One lysine stood out on the potassium binding protein Kbp of Enterobacteriaceae: in the starting complex, three aspartates of an antibody Fv gathered around it. Every structure and effect described here was computed by prediction, not measured, and real binding may differ.

Our target was: MGNIAGISSVDDQVKTTTPAAESQFYTVKSGDTLSAISKQVYGNANLYNKIFEANKPMLKSPEKIYPGQVLRIPEE

Our starting binder was: VH: QVQLQESGAGLVKPSETLSLTCGVAGGSGGIVIDSWIRQPPGKGLEWIGEIDDDGDTNYNPSLKSRVTISVDTSKSQFSLKLSSVTAADTAVYYCARQEEHKKHLITFVYWGQGTLVTVSS VL: DIQMTQSPSILSASVGDRVTITCRASQSISYSLAWYQQKPGKAPTLVIYDASTLQSGVPSRFSGTESGTEFTLTISSLQPDDFATYYCQQYYNQPFTFGQGTKLEIK

Here is the predicted structure of the unmutated complex.
Amino acid sequence: MGNIAGISSVDDQVKTTTPAAESQFYTVKSGDTLSAISKQVYGNANLYNKIFEANKPMLKSPEKIYPGQVLRIPEE
Amino acid sequence: QVQLQESGAGLVKPSETLSLTCGVAGGSGGIVIDSWIRQPPGKGLEWIGEIDDDGDTNYNPSLKSRVTISVDTSKSQFSLKLSSVTAADTAVYYCARQEEHKKHLITFVYWGQGTLVTVSS
Amino acid sequence: DIQMTQSPSILSASVGDRVTITCRASQSISYSLAWYQQKPGKAPTLVIYDASTLQSGVPSRFSGTESGTEFTLTISSLQPDDFATYYCQQYYNQPFTFGQGTKLEIK
């Protein structure tokens, strides 16, 4: 789940009438793939595109992930 | 390098259970997800569901009340059971495998040859 | 469910022609689209994945493009081996869904 217009992203501490879900984050480790991360965080490797779309434009393509990157993990 | 082959009865009576097995030869060390896909004669393709190495399944909502997919890793096989069949379930049934390319799963790279299952009284 | 609308249903063409087949998704699917070729009595074979990447062993006359929710398969110079039925398929979200197919026939 991404941000709702008008309310900020990861630093928002204020509850609003628009759902502002807390973001889950994952730090990329050596050897990770987006599909493997998807399996770990969703239990389903086929949901990796949700992670990719939530982290554009930092991620240019699914294979271009690097150890130390912090990925926002949207809700399923 | 990977080969998939469907087997099972080609004729099933209405209200009974369609049961198929896919044998798998060859493989990779990466993420493996296997699916059943069907195609009624002269028509398009419908994804039935999938199973991964951990035995976790995801089913097409249109079929999920009637579908069970399971894996037997000791035999390198996975299976489909579709209960309460009707003539609408007559189709060629394929097993297929997803493969990881460039650090993400892409869609069905490997397919079995397909097996026709006819539902007839 | 994401609907994939494929057009045309039937395409008649001659060897050497440039042909295009179109697939439209009912919502954004990013680049998670594949094209398959299927000949009678055979399983589908993967031609293009990730909207525009050729599968290994596929001739370079095949190409794929994306614009928004519209995806196009192009064969730049049609060969006898290319007459088949073509399906698009999205793998952005489950259930995975296929277009209804385009039968490419010899004129």

Numbering ran sequentially along each chain. I will call binder residues heavy or light; all others belong to Kbp.

That lysine, K39, formed salt bridges with heavy D52, D54 and D56. Target N46 hydrogen-bonded to heavy E50 and Q98 and lay against light F96. Heavy L105, in CDR-H3, nestled against target S35, A45 and N46, while its backbone bonded to S35 and Y48. This design was our first reference, meaning the best so far.

## Variant 1

The heavy D56->Y / heavy K103->F / light S32->F form was predicted to grip Kbp far less tightly. Heavy F103 kept the lysine's contacts, but heavy Y56 traded the K39 salt bridge for contact with G43, and light F32 replaced a hydrogen bond to N49 with packing. Losing those polar partners may have hurt, although heavy D53 picked up K39.

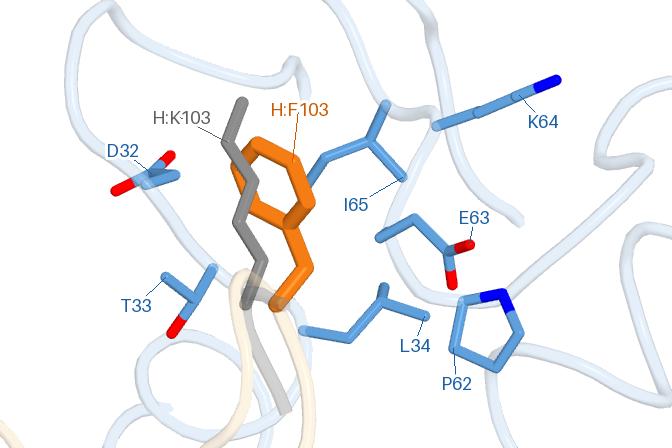
Heavy K103->F is shown near target T33, L34 and E63, with the old side chain gray, the new one orange and target residues blue. Throughout, dashed lines are the polar contacts of just the one model drawn; the description keeps to bonds found in a majority of the models.

## Variant 2

Heavy D52->W / heavy K103->Y / heavy L105->W against Kbp: strongly unfavorable, by prediction. Large rings replaced a partner of K39 and two CDR-H3 contact residues. The complex could not be placed reliably, so there were no new contacts to interpret.

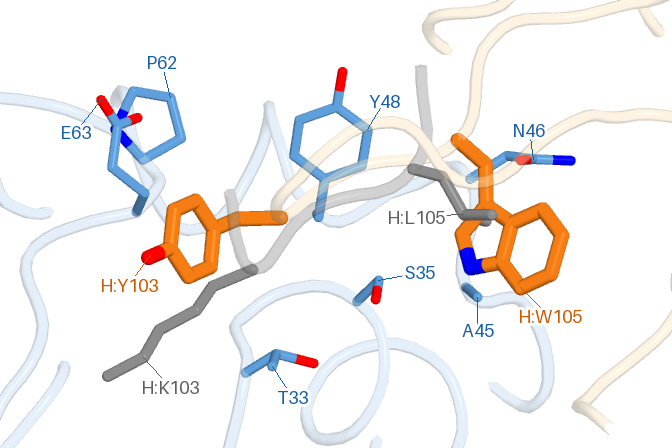
Heavy K103->Y / heavy L105->W is shown with target T33, S35, Y48 and E63.

## Variant 3

If heavy Q98->K / heavy L105->Y / light S32->L / light F96->T was made, binding was expected to be much worse. Heavy K98 still bonded to N46, but neither heavy Y105 nor light T96 retained the packing there, and light L32 lost the bond to N49. Uncovering N46 was one plausible cost.

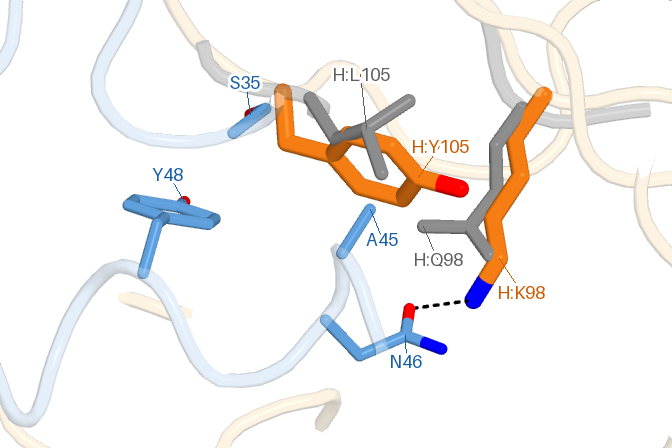
Heavy L105->Y / heavy Q98->K appears beside target S35, A45, N46 and Y48.

## Variant 4

Carrying heavy K103->N / heavy L105->R / light Q94->Y, the binder was predicted to attach far less firmly. Heavy R105 held only Y48, giving up S35, A45 and N46. Heavy N103 exchanged the backbone bond with L34 for a bond to the E63 backbone, and light Y94 added one to N46. The new hydrogen bonds apparently could not offset the losses.

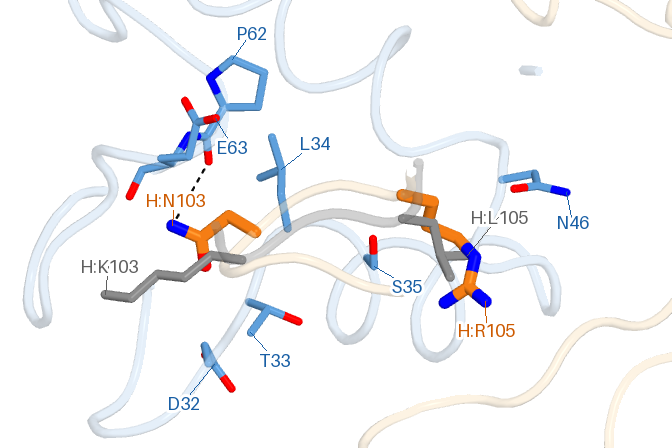
Heavy K103->N / heavy L105->R appears with target T33, S35, N46 and E63.

## Variant 5

The heavy N58->A / heavy K103->R / light N93->D / light Q94->L form gripped more tightly in the prediction and became the reference. Heavy R103 gave up the L34 bond but reached the backbone of target D32, E63 and I65; arginine's several hydrogen-bond donors suit exposed loop carbonyls. Light L94 swapped a bond to N44 for packing against N46, while heavy A58 and light D93 stayed peripheral. No substitution could be credited alone.

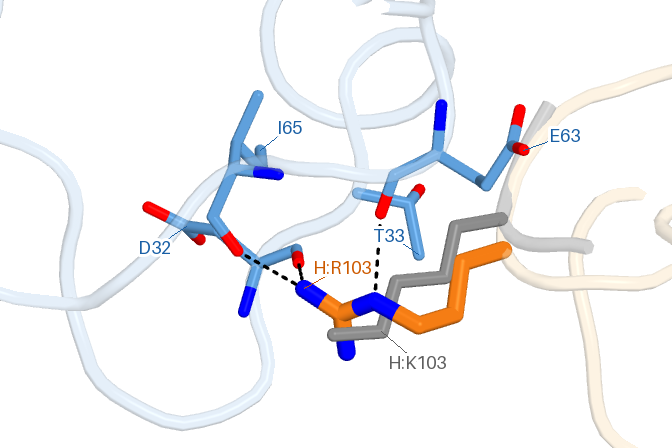
Heavy K103->R is drawn with target D32, T33, E63 and I65.

## Variant 6

For heavy D54->G / light Y91->R / light L94->I, the computed verdict was unfavorable. Glycine removed a salt bridge and packing with K39, and light I94 slipped off N46. Light R91 gained a hydrogen bond to N46, seemingly too little compensation.

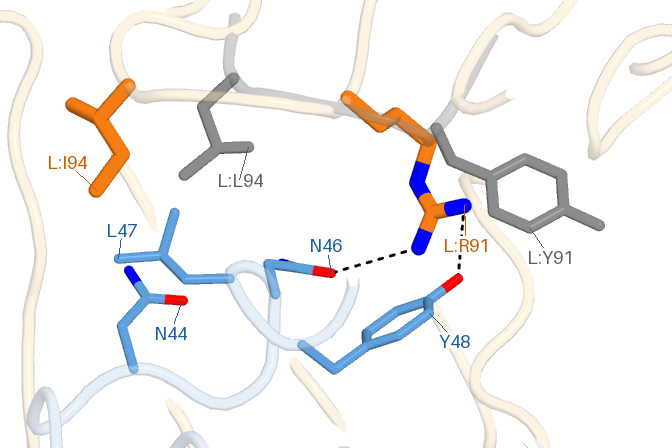
Light L94->I / light Y91->R is drawn with target N44, N46, L47 and Y48.

## Variant 7

If heavy I33->L / heavy D52->Y / light Y31->K was made, the binder was expected to bind worse. Heavy Y52 lay against K39 and bonded to the A45 backbone, but the lost charge pairing may have mattered more. Heavy L33 also left A45, and light K31 dropped the tyrosine's contacts with S61, P62 and E63.

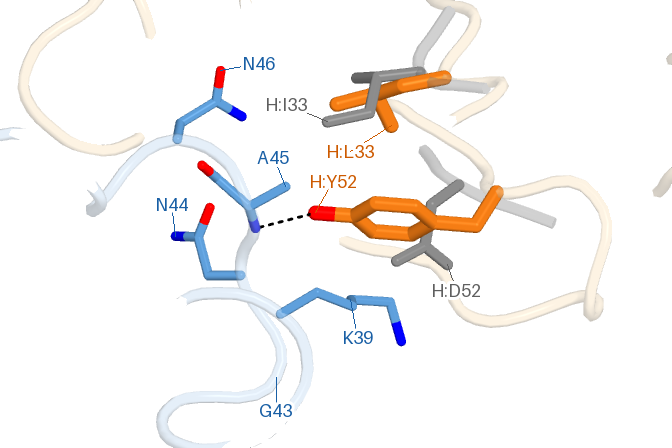
Heavy D52->Y / heavy I33->L is shown near target K39, A45 and N46.

## Variant 8

Carrying heavy H101->G / heavy R103->K / light L94->Q, the binder was predicted to attach about as firmly, so the reference stood. Heavy position 101 made no lasting contact either way. The two reversions restored the original bonds to L34 and N44, cautioning us against assigning the earlier gain to heavy R103 and light L94.

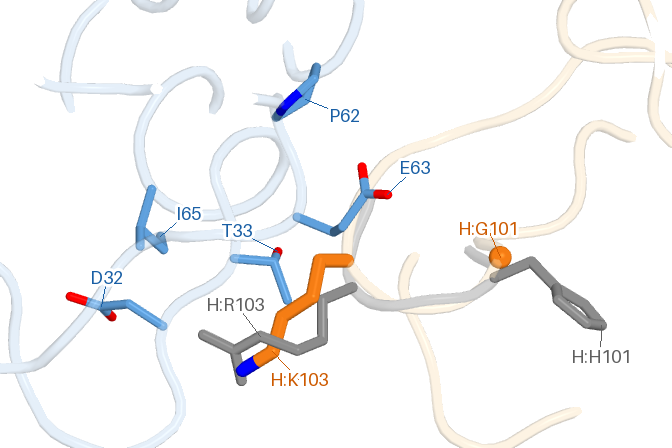
Heavy R103->K / heavy H101->G is shown near target D32, T33, E63 and I65.

## Variant 9

The heavy I33->V form was predicted to grip more tightly and became the reference. Isoleucine had rested on A45, whereas valine, one carbon smaller, only grazed N46. The gain belonged to this CDR-H1 substitution alone, yet the contacts did not explain it.

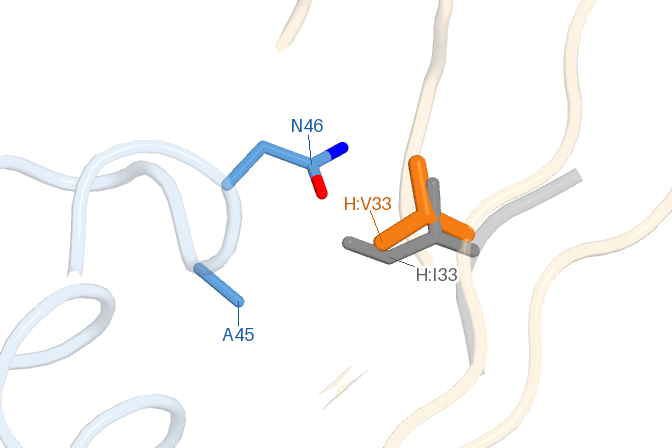
Heavy I33->V appears beside target A45 and N46.

## Variant 10

Heavy E50->D / heavy D54->T / heavy D56->S / light F96->D against Kbp: strongly unfavorable, as modelled. The shorter heavy D50 reached N46 but no longer N44. Two salt bridges to K39 vanished, with only one gained through heavy D53, and light D96 lost the ring's packing against N46. Thinning the contacts around both K39 and N46 probably contributed.

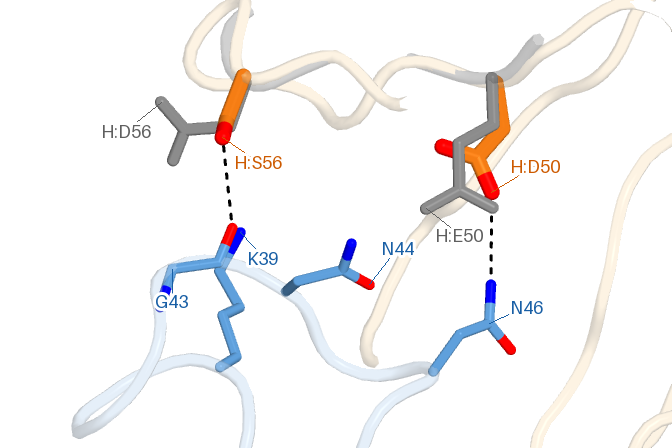
Heavy E50->D / heavy D56->S appears with target K39, G43, N44 and N46.

## Variant 11

If heavy L105->E alone was made, binding was expected to be far worse. Both backbone hydrogen bonds, to S35 and Y48, survived, but packing against A45 and N46 disappeared. That pointed to the side chain: a carboxylate is costly to strip of water, and probably suited this spot much less than a hydrophobic leucine.

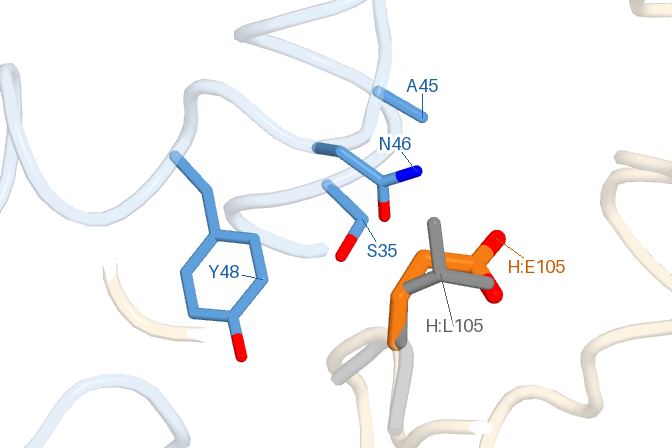
Heavy L105->E is drawn among target S35, A45, N46 and Y48.

## Variant 12

Carrying heavy V33->D / heavy D54->S / light S32->R, the binder was predicted to attach much less firmly. Heavy D33 gained a hydrogen bond to N46, and light R32 added one to Y48. However, heavy S54 and D56 no longer paired with K39, and heavy L105 came away from N46. Those losses may have outweighed the new bonds.

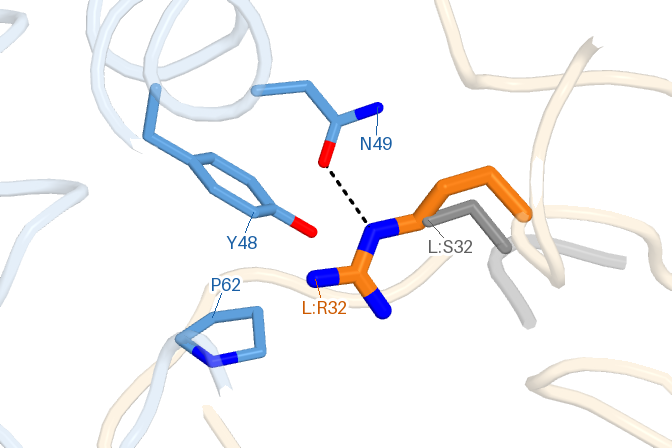
Light S32->R is drawn with target Y48, N49 and P62.

## Variant 13

The heavy I31->V / heavy K102->R / light Y31->K form gripped more tightly in the prediction and became the reference. Heavy V31 kept A36 but left S35, heavy R102 merely brushed E63 as lysine had, and light K31 let go of P62 and E63. Heavy D53 replaced heavy D56 as a partner of K39. These contacts offered no clear reason for the gain, but light Y31->K, seen earlier in a losing combination, could evidently be accommodated.

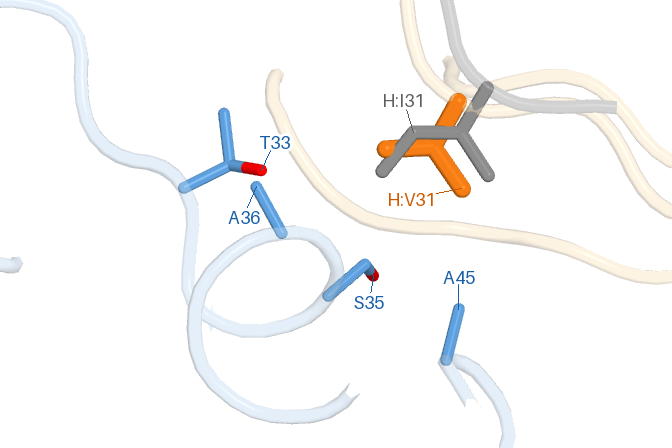
Heavy I31->V is shown with target T33, S35, A36 and A45.

## Variant 14

Heavy I106->V against Kbp: essentially no predicted effect, and the reference stayed. Neither side chain made lasting contact with the target, despite sitting next to heavy L105.

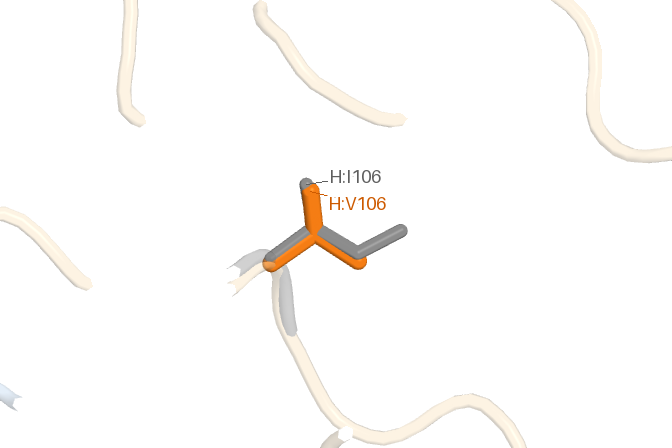
Heavy I106->V is shown with no target residue near enough to draw.

## Variant 15

If heavy V33->Y / heavy E50->H / heavy R103->H / heavy L105->F was made, the binder was expected to bind worse. Heavy Y33 gained contacts with N44 and A45, but heavy H50 and F105 both lost N46. Heavy H103 exchanged the bonds to the D32 and E63 backbone for one to S35. Poorer coverage of N46 was again a possible cause.

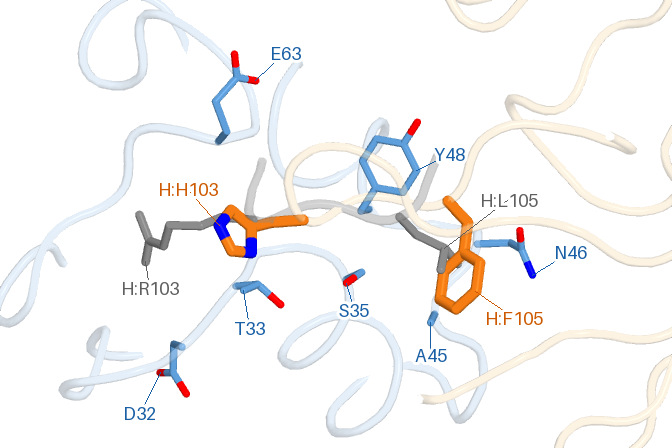
Heavy L105->F / heavy R103->H appears with target T33, S35, A45, N46 and Y48.

## Variant 16

Carrying heavy I106->V / heavy T107->G / light T53->I, the binder was predicted to attach more firmly and became the reference. None of these positions steadily touched Kbp, before or after. Nearby, heavy R103 gained packing against T33, and heavy L105 shifted its packing from Y48 to S35. Since heavy I106->V alone had been neutral, the gain probably needed at least one of the others, perhaps through glycine letting CDR-H3 settle differently.

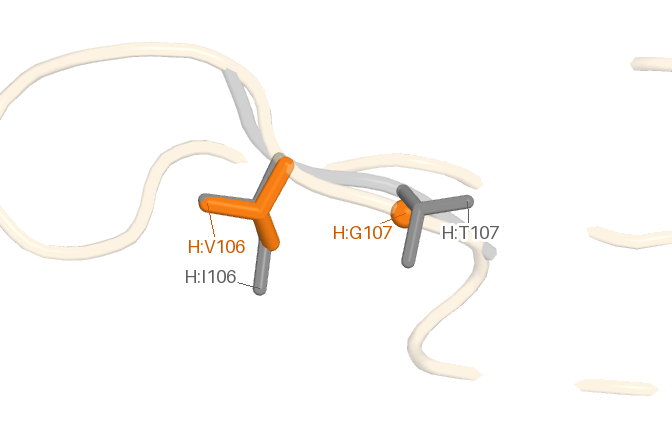
Heavy I106->V / heavy T107->G appears with no target residue close enough to draw.

## What the predictions favored

That last reference was the best design overall, with far better predicted binding than the start. It combined the substitutions of variants 5, 9, 13 and 16.

Its sequence was: VH: QVQLQESGAGLVKPSETLSLTCGVAGGSGGVVVDSWIRQPPGKGLEWIGEIDDDGDTAYNPSLKSRVTISVDTSKSQFSLKLSSVTAADTAVYYCARQEEHRRHLVGFVYWGQGTLVTVSS VL: DIQMTQSPSILSASVGDRVTITCRASQSISKSLAWYQQKPGKAPTLVIYDASILQSGVPSRFSGTESGTEFTLTISSLQPDDFATYYCQQYYDLPFTFGQGTKLEIK

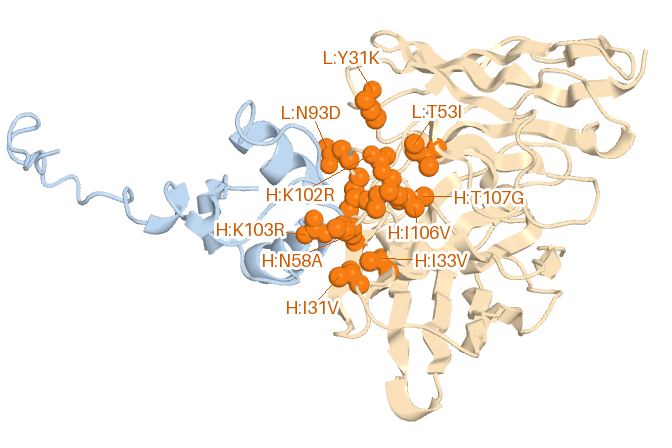
The whole final complex is shown with Kbp pale blue, the binder pale orange and side chains that differ from the start as orange spheres.

So what did Kbp want? At K39, the predictions favored a cluster of CDR-H2 aspartates. The partners could shift, ending as heavy D53 and D54, but every combination that removed one from the cluster fared worse. Around N46, they favored hydrogen bonds from heavy E50 and Q98, with the ring of light F96 alongside. The clearest preference was for leucine at heavy 105, against S35 and A45, with its backbone bonded to S35 and Y48.

Around that core, heavy E100 bonded to T33, heavy R102 paired with E63, and heavy H104 lay against Y48 and P62. Either arginine or lysine appeared to serve at heavy 103. The small, polar light S32 bonded to N49, while light Y92 covered N49 and E53.

The predictions also favored modest trimming at the edge, notably valine at heavy 33. They argued against charge at heavy 105 and, though only from combined substitutions, against aromatic rings there, bulky residues at light 32, and stripping partners from K39 or N46.